Biochemist: The target is a DUF2059 domain-containing protein from Comamonadaceae.

Target sequence: MRRTTAWTFFFAATLAFGQSEDSALKMVKALRLGDNLAGLTYQIAKTTTTFKIVETTLNPQKADELLKAEMALVLPKYREQWNANLAQAWAPLMTAAEFDSVASDKQQSPFAGKFVSLQDKAGAAMKVNSEPLLKTVLKEVLSGVFEKATPKK

Starting minibinder: MSEEEREEEELVKELFPLFRLIVALVARQSSSEEDFFRKLGKIMRILSEELSPSVVAKLYEKYVGKTKNPKIAEHIREYLREHVYPKLQ

Structure prediction before any mutation:
């Protein structure tokens, strides 16, 4: 009894998260919520010491072109993980059925109001769970910008 | 040696080769000696705003000790006197 109850509870909780997260990921993709990675990376990169140095050394136009070119090379590698992190941020906030409804019907979903009301909560969770990933992305982009700004021989 | 001093020494050790590369980049991209020192001054100010005065002092003093260019050394010494040393505790 005690042993069976403990394992059953643990197993059921794990499955519930897995199913809800899969539906959250489908909603994230259907609504293209992950498209904000590029804009966020660009805005933050322009405030960094590394970018300011490159900008000062070359000029603003060349530095911006280099940043955009490097982002085009780097960001596709992180798109899947970025969407997964968004799915993790959303997963505890709605049920799988609610995610499926919003993914299909968008503004016409009976859960569209719930989705809108939860965006700030999901955003706060996303900031916490994605800080390491965003640091990794920024480090790789800015390292590439700096390397390509330094002429080879 | 304190934990803070150890962390600062590690950071200076990591930053020094990067600072050397930055100076070399500015030299290659500058159109004149005047342009070089203007850019170098801006970059030194950018770094001074992002790093503690203690780290900046150690980094720039290390570069002064290793550069063979007396005009660069004097420029950096002048910056240290005017903008870094007054901020040290």
């Amino acid at each position: 009894m005690r042993r069976t109850t403990a394992w059953t509870f643990f197993f059921a909780a794990t499955l519930a998260f897995g199913q809800s997260e899969d539906s959250a990921l489908k909603m994230v993709k259907a609504l293209r919520l992950g498209d904000n990675l590029a804009g966020l990376t660009y805005q933050i990169a322009k405030t960094t010491t590394t970018f300011k140095i490159v900008e000062t050394t070359l000029n603003p136009q060349k530095a911006d072109e280099l940043l955009k070119a490097e982002m085009a090379l780097v960001l596709p590698k992180y798109r899947e993980q970025w969407n997964a992190n968004l799915a993790q941020a959303w997963a505890p906030l709605m049920t799988a059925a609610e995610f499926d409804s919003v993914a299909s019907d968008k503004q016409q979903s009976p859960f569209a109001g719930k989705f809108v009301s939860l965006q700030d909560k999901a955003g706060a969770a996303m900031k916490v769970n994605s800080e390491p990933l965003l640091k990794t992305v920024l480090k790789e982009v800015l390292s590439g910008v700096f390397e390509k700004a330094t002429p080879k021989k | 040696m304190s934990e803070e001093e150890r962390e600062e020494e590690e950071l200076v050790k990591e930053l020094f080769p990067l600072f050397r590369l930055i100076v070399a980049l500015v030299a290659r991209q500058s159109s004149s000696e005047e342009d070089f020192f203007r850019k170098l001054g801006k970059i030194m100010r950018i770094l001074s705003e992002e790093l503690s005065p203690s780290v900046v002092a150690k980094l720039y003093e290390k570069y002064v000790g290793k550069t063979k260019n007396p005009k660069i050394a004097e420029h950096i010494r002048e910056y240290l006197r005017e903008h870094v040393y007054p901020k040290l505790q």

Structural biologist: Every structure and every effect on binding here is a computational prediction, not a measurement.

Biochemist: The binder's Glu50, on helix 2, rests against target Thr49. Does the p.Glu50Phe mutant gain or lose predicted affinity?

Structural biologist: It loses predicted affinity. Phe50 still touches Thr49, but an aromatic ring may be a poorer partner than a carboxylate for that small, polar side chain.

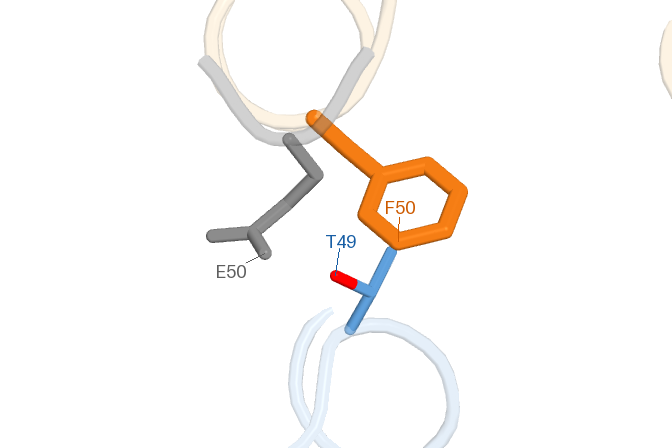
Close-up of p.Glu50Phe beside target Thr49, with the old side chain gray, the new one orange and the target blue. Only one of the repeated predictions is pictured each time, with dashes for its possible hydrogen bonds; the discussion ignores those that don't recur across predictions.

Biochemist: Ala24, on binder helix 1, has no steady target contact. Is p.Ala24Tyr likely to make the binder stickier?

Structural biologist: Yes, it is predicted to be stickier, and it becomes the parent sequence for the next mutant. Tyr24 only grazes target Pro151, while binder Leu21 now meets target Phe146. The benefit may come partly from how the helix settles against the target.

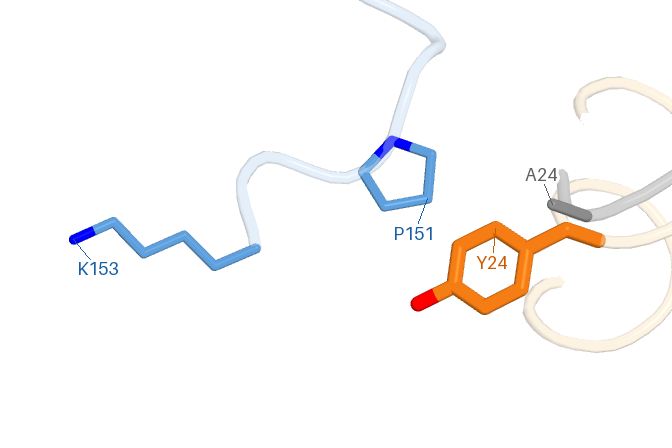
Close-up of p.Ala24Tyr with target Pro151 and Lys153.

Biochemist: Lys39, on binder helix 2, lies against target Thr56 and hydrogen-bonds to the backbone of Thr57. Would p.Lys39His hurt the modelled grip?

Structural biologist: Yes, predicted binding weakens greatly, and no reliable pose emerges. Histidine is shorter and mostly neutral, so it plausibly cannot reproduce lysine's bond to the backbone.

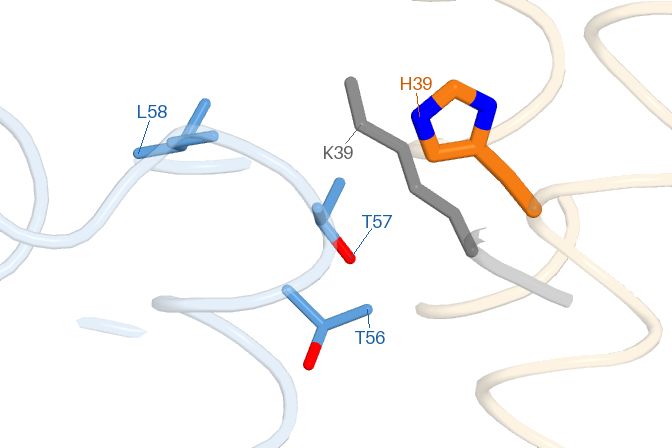
Close-up of p.Lys39His with target Thr56, Thr57 and Leu58.

Biochemist: In the parent sequence, Tyr24 grazes target Pro151, Leu25 contacts target Phe146, Thr150 and Pro151, and Glu50 touches and hydrogen-bonds to target Thr49. Does p.Tyr24Val + p.Leu25Asn + p.Glu50Tyr raise or lower computed affinity?

Structural biologist: Computed affinity falls sharply, and the binder cannot be placed with confidence. Polar asparagine in a largely nonpolar patch is a reasonable suspect, but the replacements cannot be separated.

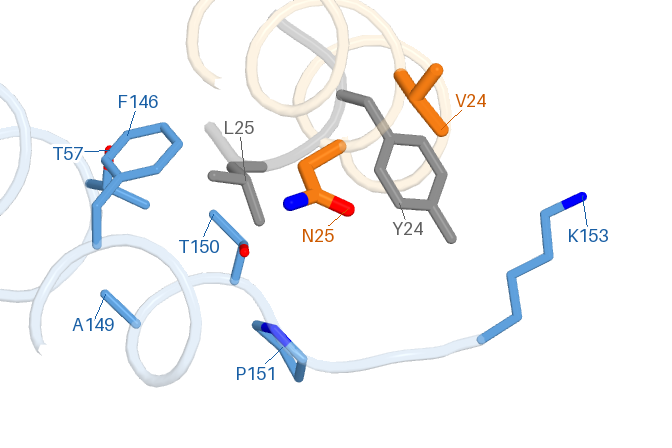
Close-up of p.Tyr24Val + p.Leu25Asn near target Phe146, Thr150 and Pro151.

Biochemist: Is p.Leu25Ala + p.Lys39Glu + p.Ile43Thr expected to be stickier? Binder Leu25 covers the target's Phe146 patch, Lys39 bonds to the target backbone, and Ile43, on helix 2, leans on target Thr56.

Structural biologist: No, it is predicted to be far less sticky, with no dependable pose. Alanine and threonine remove nonpolar surface, and glutamate cannot donate lysine's hydrogen bond. Any of these could contribute.

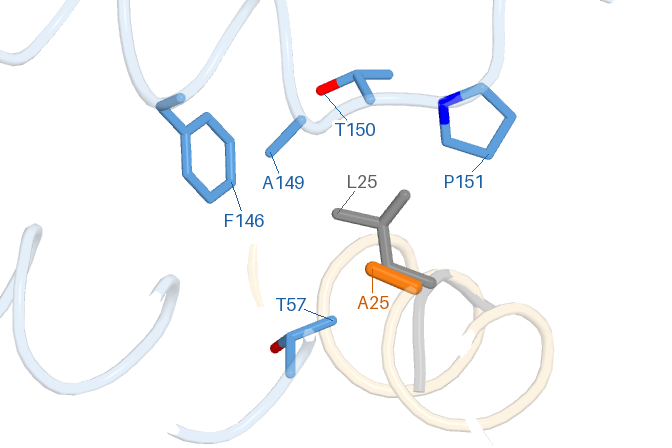
Close-up of p.Leu25Ala, laid onto the parent's pose, near target Phe146, Thr150 and Pro151.

Biochemist: Binder Lys39, Lys42 and Ile43 all touch target Thr56 from helix 2. Would p.Lys39Val + p.Lys42Ala + p.Ile43Leu loosen the predicted grip?

Structural biologist: Yes, modelled binding is much weaker, and the docking is too uncertain to read contacts from. Valine has no side-chain donor, alanine little reach and leucine a different shape, so I infer that nonpolar character alone does not satisfy this site.

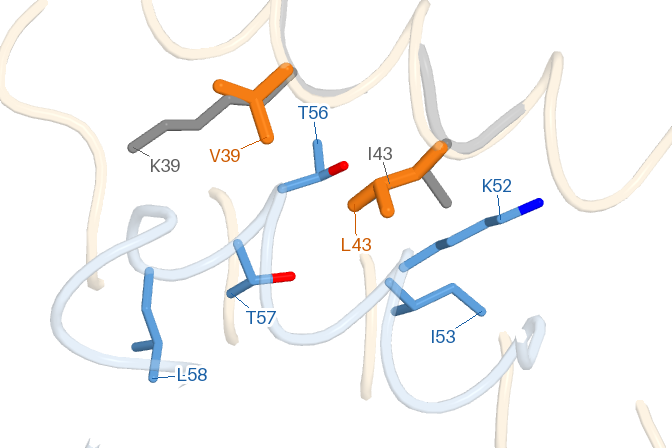
Close-up of p.Lys39Val + p.Ile43Leu, laid onto the parent's pose, near target Ile53, Thr56 and Thr57.

Biochemist: Take binder Ile43 alone, against target Thr56. Tell me whether p.Ile43Ser gains or loses predicted affinity.

Structural biologist: It loses a great deal of predicted affinity and has no trustworthy pose. This isolates position 43 as important, probably because small, polar serine cannot fill the space that isoleucine occupies against the target helix.

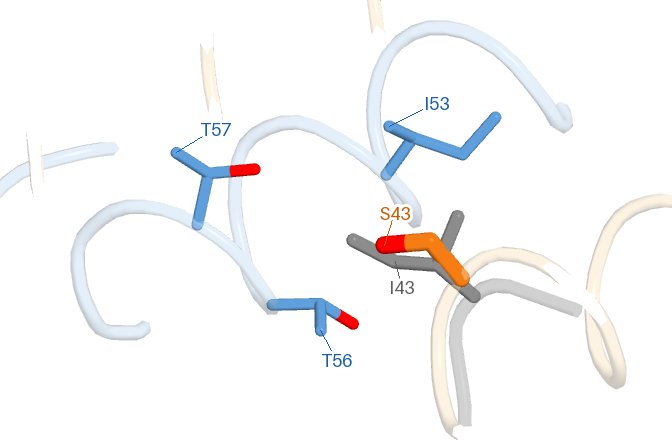
Close-up of p.Ile43Ser with target Ile53, Thr56 and Thr57.

Biochemist: Is p.Tyr24Asp + p.Lys39Arg + p.Glu50Leu likely to be stickier? The old residues meet target Pro151, Thr56 with Thr57, and Thr49, respectively.

Structural biologist: No, it is predicted to be less sticky. Asp24 has no steady contact, Arg39 hydrogen-bonds to the backbone of target Thr56 and Leu58, and Leu50 just brushes target Thr49. Binder Leu21 and Ile22 also let go of target Phe146, and Leu25 of Pro151, although binder Ile46 picks up target Ile53. The lost packing may outweigh the new contacts, but no single replacement can be blamed.

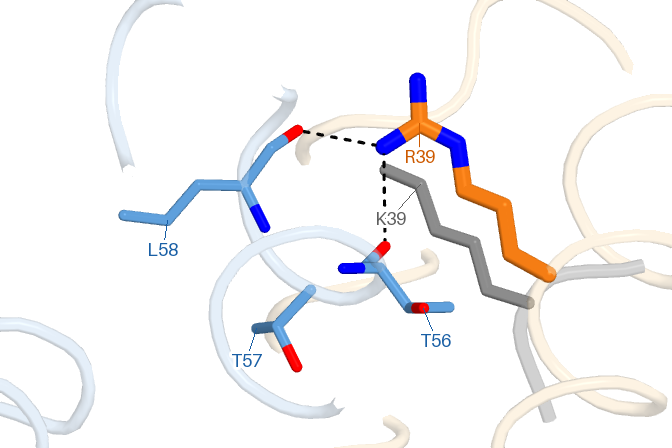
Close-up of p.Lys39Arg with target Thr56, Thr57 and Leu58.

Biochemist: Tyr60, on binder helix 3, makes no lasting target contact. Would p.Tyr60Phe hurt the computed grip?

Structural biologist: No, predicted binding holds about steady, and the parent sequence stays. Phe60 is also off the interface, so the missing hydroxyl probably matters little there.

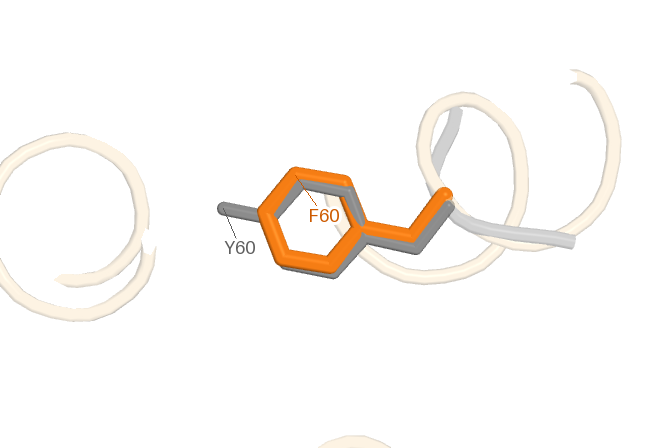
Close-up of p.Tyr60Phe, with no target residue near enough to draw.

Biochemist: On binder helix 1, Leu18 has no steady contact and Ile22 touches target Ile53 and Phe146. On helix 2, Leu47 skims target Thr49 and Ile53. Does p.Leu18Met + p.Ile22Leu + p.Leu47Thr gain or lose modelled affinity?

Structural biologist: Modelled affinity drops steeply, leaving no convincing pose. These changes might disturb packing against the target or between the binder's helices, but there are no contacts to settle that.

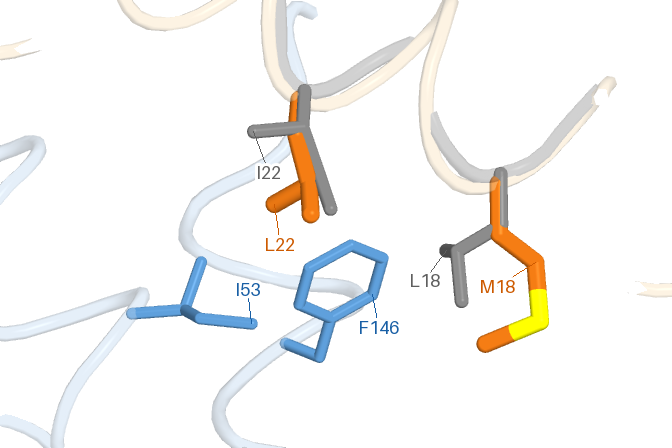
Close-up of p.Leu18Met + p.Ile22Leu, laid onto the parent's pose, with target Ile53 and Phe146.

Biochemist: Back to binder Ile43, on target Thr56. Is p.Ile43Val expected to make the binder stickier?

Structural biologist: No, the prediction is less sticky, though the loss is smaller than with serine. Val43 still touches Thr56, and binder Leu47 now settles on target Ile53. Valine keeps the branching but is a carbon shorter, suggesting that the full nonpolar bulk matters.

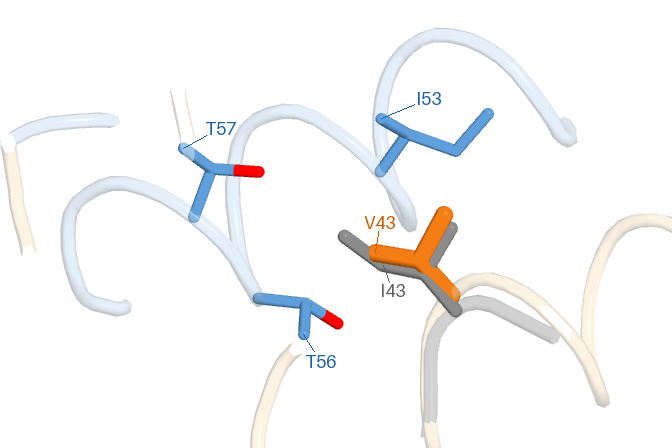
Close-up of p.Ile43Val with target Ile53, Thr56 and Thr57.

Biochemist: Binder Ile22 bridges target Ile53 and Phe146. Would p.Ile22Leu by itself hurt the predicted grip?

Structural biologist: Yes, it weakens computed binding. Leu22 has the same partners, so the contacts don't explain it. Isoleucine branches at the beta carbon, next to the backbone, and that shape may fit better.

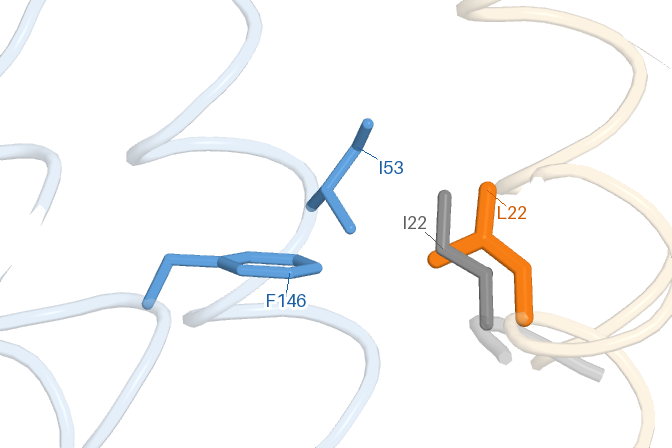
Close-up of p.Ile22Leu with target Ile53 and Phe146.

Biochemist: Binder Leu25 sits against target Phe146, Thr150 and Pro151. Tell me whether p.Leu25Met gains or loses predicted affinity.

Structural biologist: It gains predicted affinity, so Met25 joins Tyr24 in the parent sequence. Methionine keeps those partners and adds target Thr57 and Ala149. Its longer, flexible side chain seems suited to spanning both target helices and the adjoining loop while staying nonpolar.

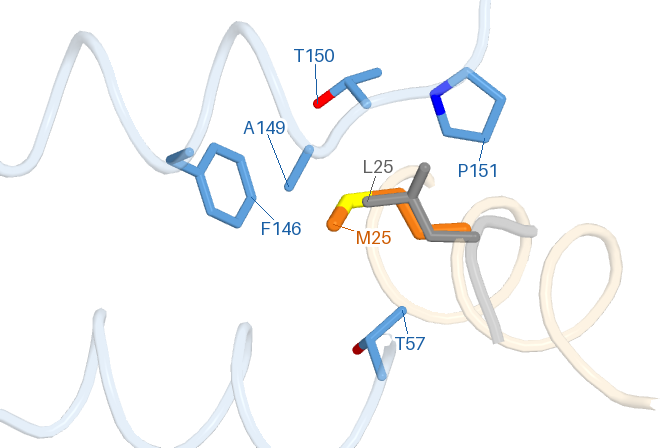
Close-up of p.Leu25Met with target Thr57, Phe146, Ala149, Thr150 and Pro151.

Biochemist: Binder Ile22 touches target Ile53 and Phe146, Arg28 on helix 1 touches target Pro151, and Lys42 touches target Thr56. Is p.Ile22Met + p.Arg28Gln + p.Lys42Val likely to be stickier?

Structural biologist: No, it is predicted to be far less sticky. Gln28 and Val42 keep their partners, but Met22 retains only Ile53, and binder Val26 loses target Thr57. Poorer seating of helix 1 could explain this, though which replacement causes it is unresolved.

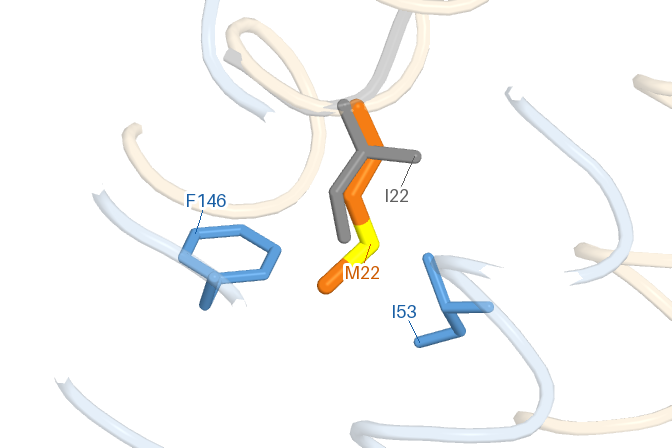
Close-up of p.Ile22Met with target Ile53 and Phe146.

Biochemist: Binder Arg28 lies along Pro151 in the target's loop. Would p.Arg28Lys weaken the modelled grip?

Structural biologist: No, binding is expected to stay about the same, and the parent sequence keeps arginine. Lys28 also rests on Pro151, so either residue's long aliphatic stem apparently serves.

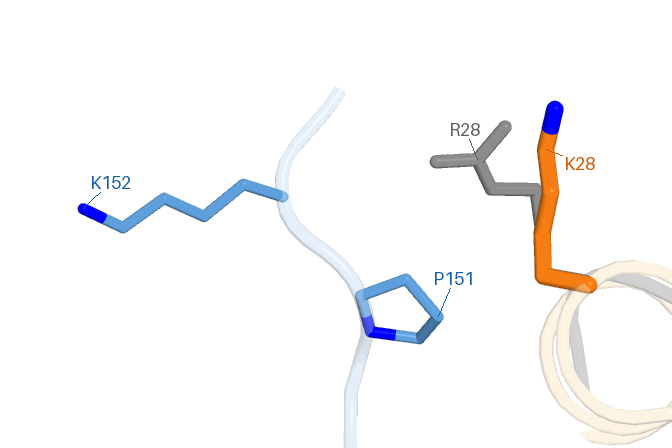
Close-up of p.Arg28Lys with target Pro151 and Lys152.

Biochemist: Binder Ile22 contacts target Ile53 and Phe146, Gln29 on helix 1 contacts target Thr57 and Leu58, and Glu50 touches and hydrogen-bonds to target Thr49. Does p.Ile22Thr + p.Gln29His + p.Glu50Asp gain or lose computed affinity?

Structural biologist: It gains computed affinity, and all three enter the parent sequence. His29 keeps glutamine's partners, adds target Pro151 and hydrogen-bonds to the backbone of target Ala149. Thr22 only brushes its partners, while Asp50 keeps just the hydrogen bond. Binder Tyr24 gains target Thr150 and binder Ile43 gains target Ile53, though Met25 leaves Pro151. Histidine may tie the two target segments together, and threonine preserves beta branching, but no replacement earns the credit alone.

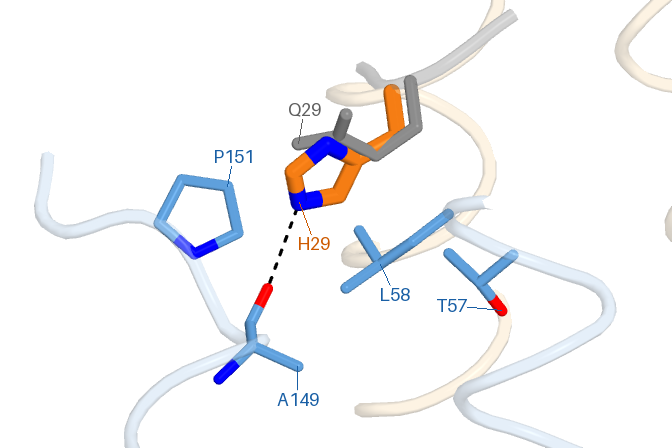
Close-up of p.Gln29His with target Thr57, Leu58, Ala149 and Pro151.

Biochemist: Tyr79, on binder helix 4, has no regular target partner. Is p.Tyr79Phe likely to make the binder stickier?

Structural biologist: No, predicted binding is essentially unchanged, so tyrosine stays. Phe79 has no steady contact either, which probably explains the indifference.

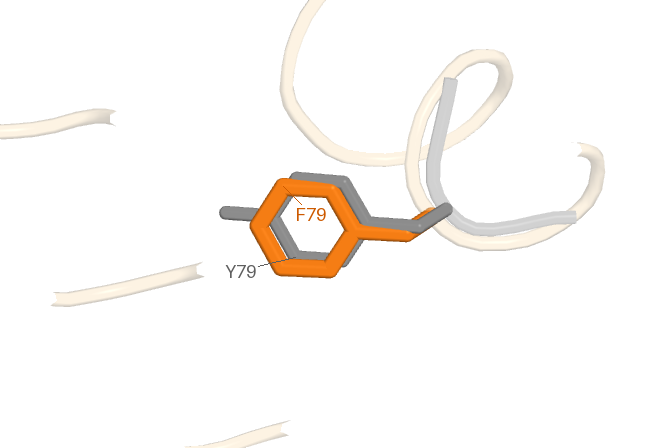
Close-up of p.Tyr79Phe, with no target residue near enough to draw.

Biochemist: Which design comes out best overall?

Structural biologist: The one carrying p.Ile22Thr + p.Ala24Tyr + p.Leu25Met + p.Gln29His + p.Glu50Asp. Its predicted binding is far better than the starting design's, and its interface is modelled with confidence.

Final sequence: MSEEEREEEELVKELFPLFRLTVYMVARHSSSEEDFFRKLGKIMRILSEDLSPSVVAKLYEKYVGKTKNPKIAEHIREYLREHVYPKLQ

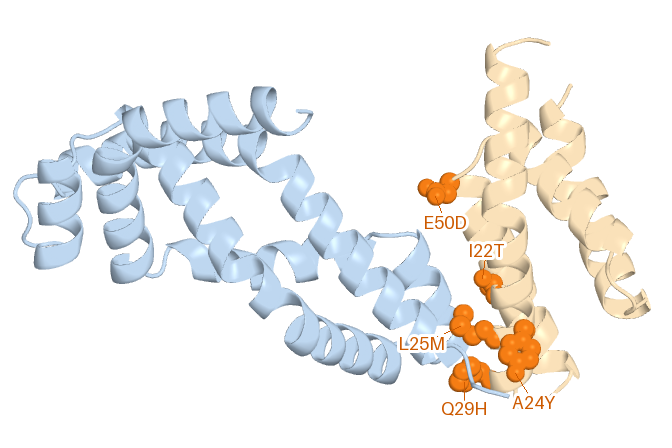
The whole final complex, with the target pale blue, the binder pale orange and the side chains that differ from the start as orange spheres.

Biochemist: So what does this target want from a binder?

Structural biologist: The predictions favor two binder helices covering the target's Thr49 to Leu58 helix and its Phe146 to Pro151 patch. On binder helix 1, they favor tyrosine at 24 beside the loop and flexible, nonpolar methionine at 25, with Leu21 and Val26 packing nearby. Arginine or lysine serves at 28. Histidine at 29, bonding to the target backbone, is favored in combination with Thr22 and Asp50, and position 22 seems to prefer beta branching.

On binder helix 2, they favor lysine at 39 reaching the backbone of target Thr57, a full-sized isoleucine at 43, and an acidic partner for target Thr49 at 50. Binder Lys42 and Ile46 add packing against target Thr56 and Lys52.

They disfavor histidine at 39, smaller side chains at 43, leucine at 22 and phenylalanine at 50. Small or polar residues at 25 also look risky, though that evidence comes only from combined replacements. Removing tyrosine hydroxyls away from the interface brings no predicted benefit.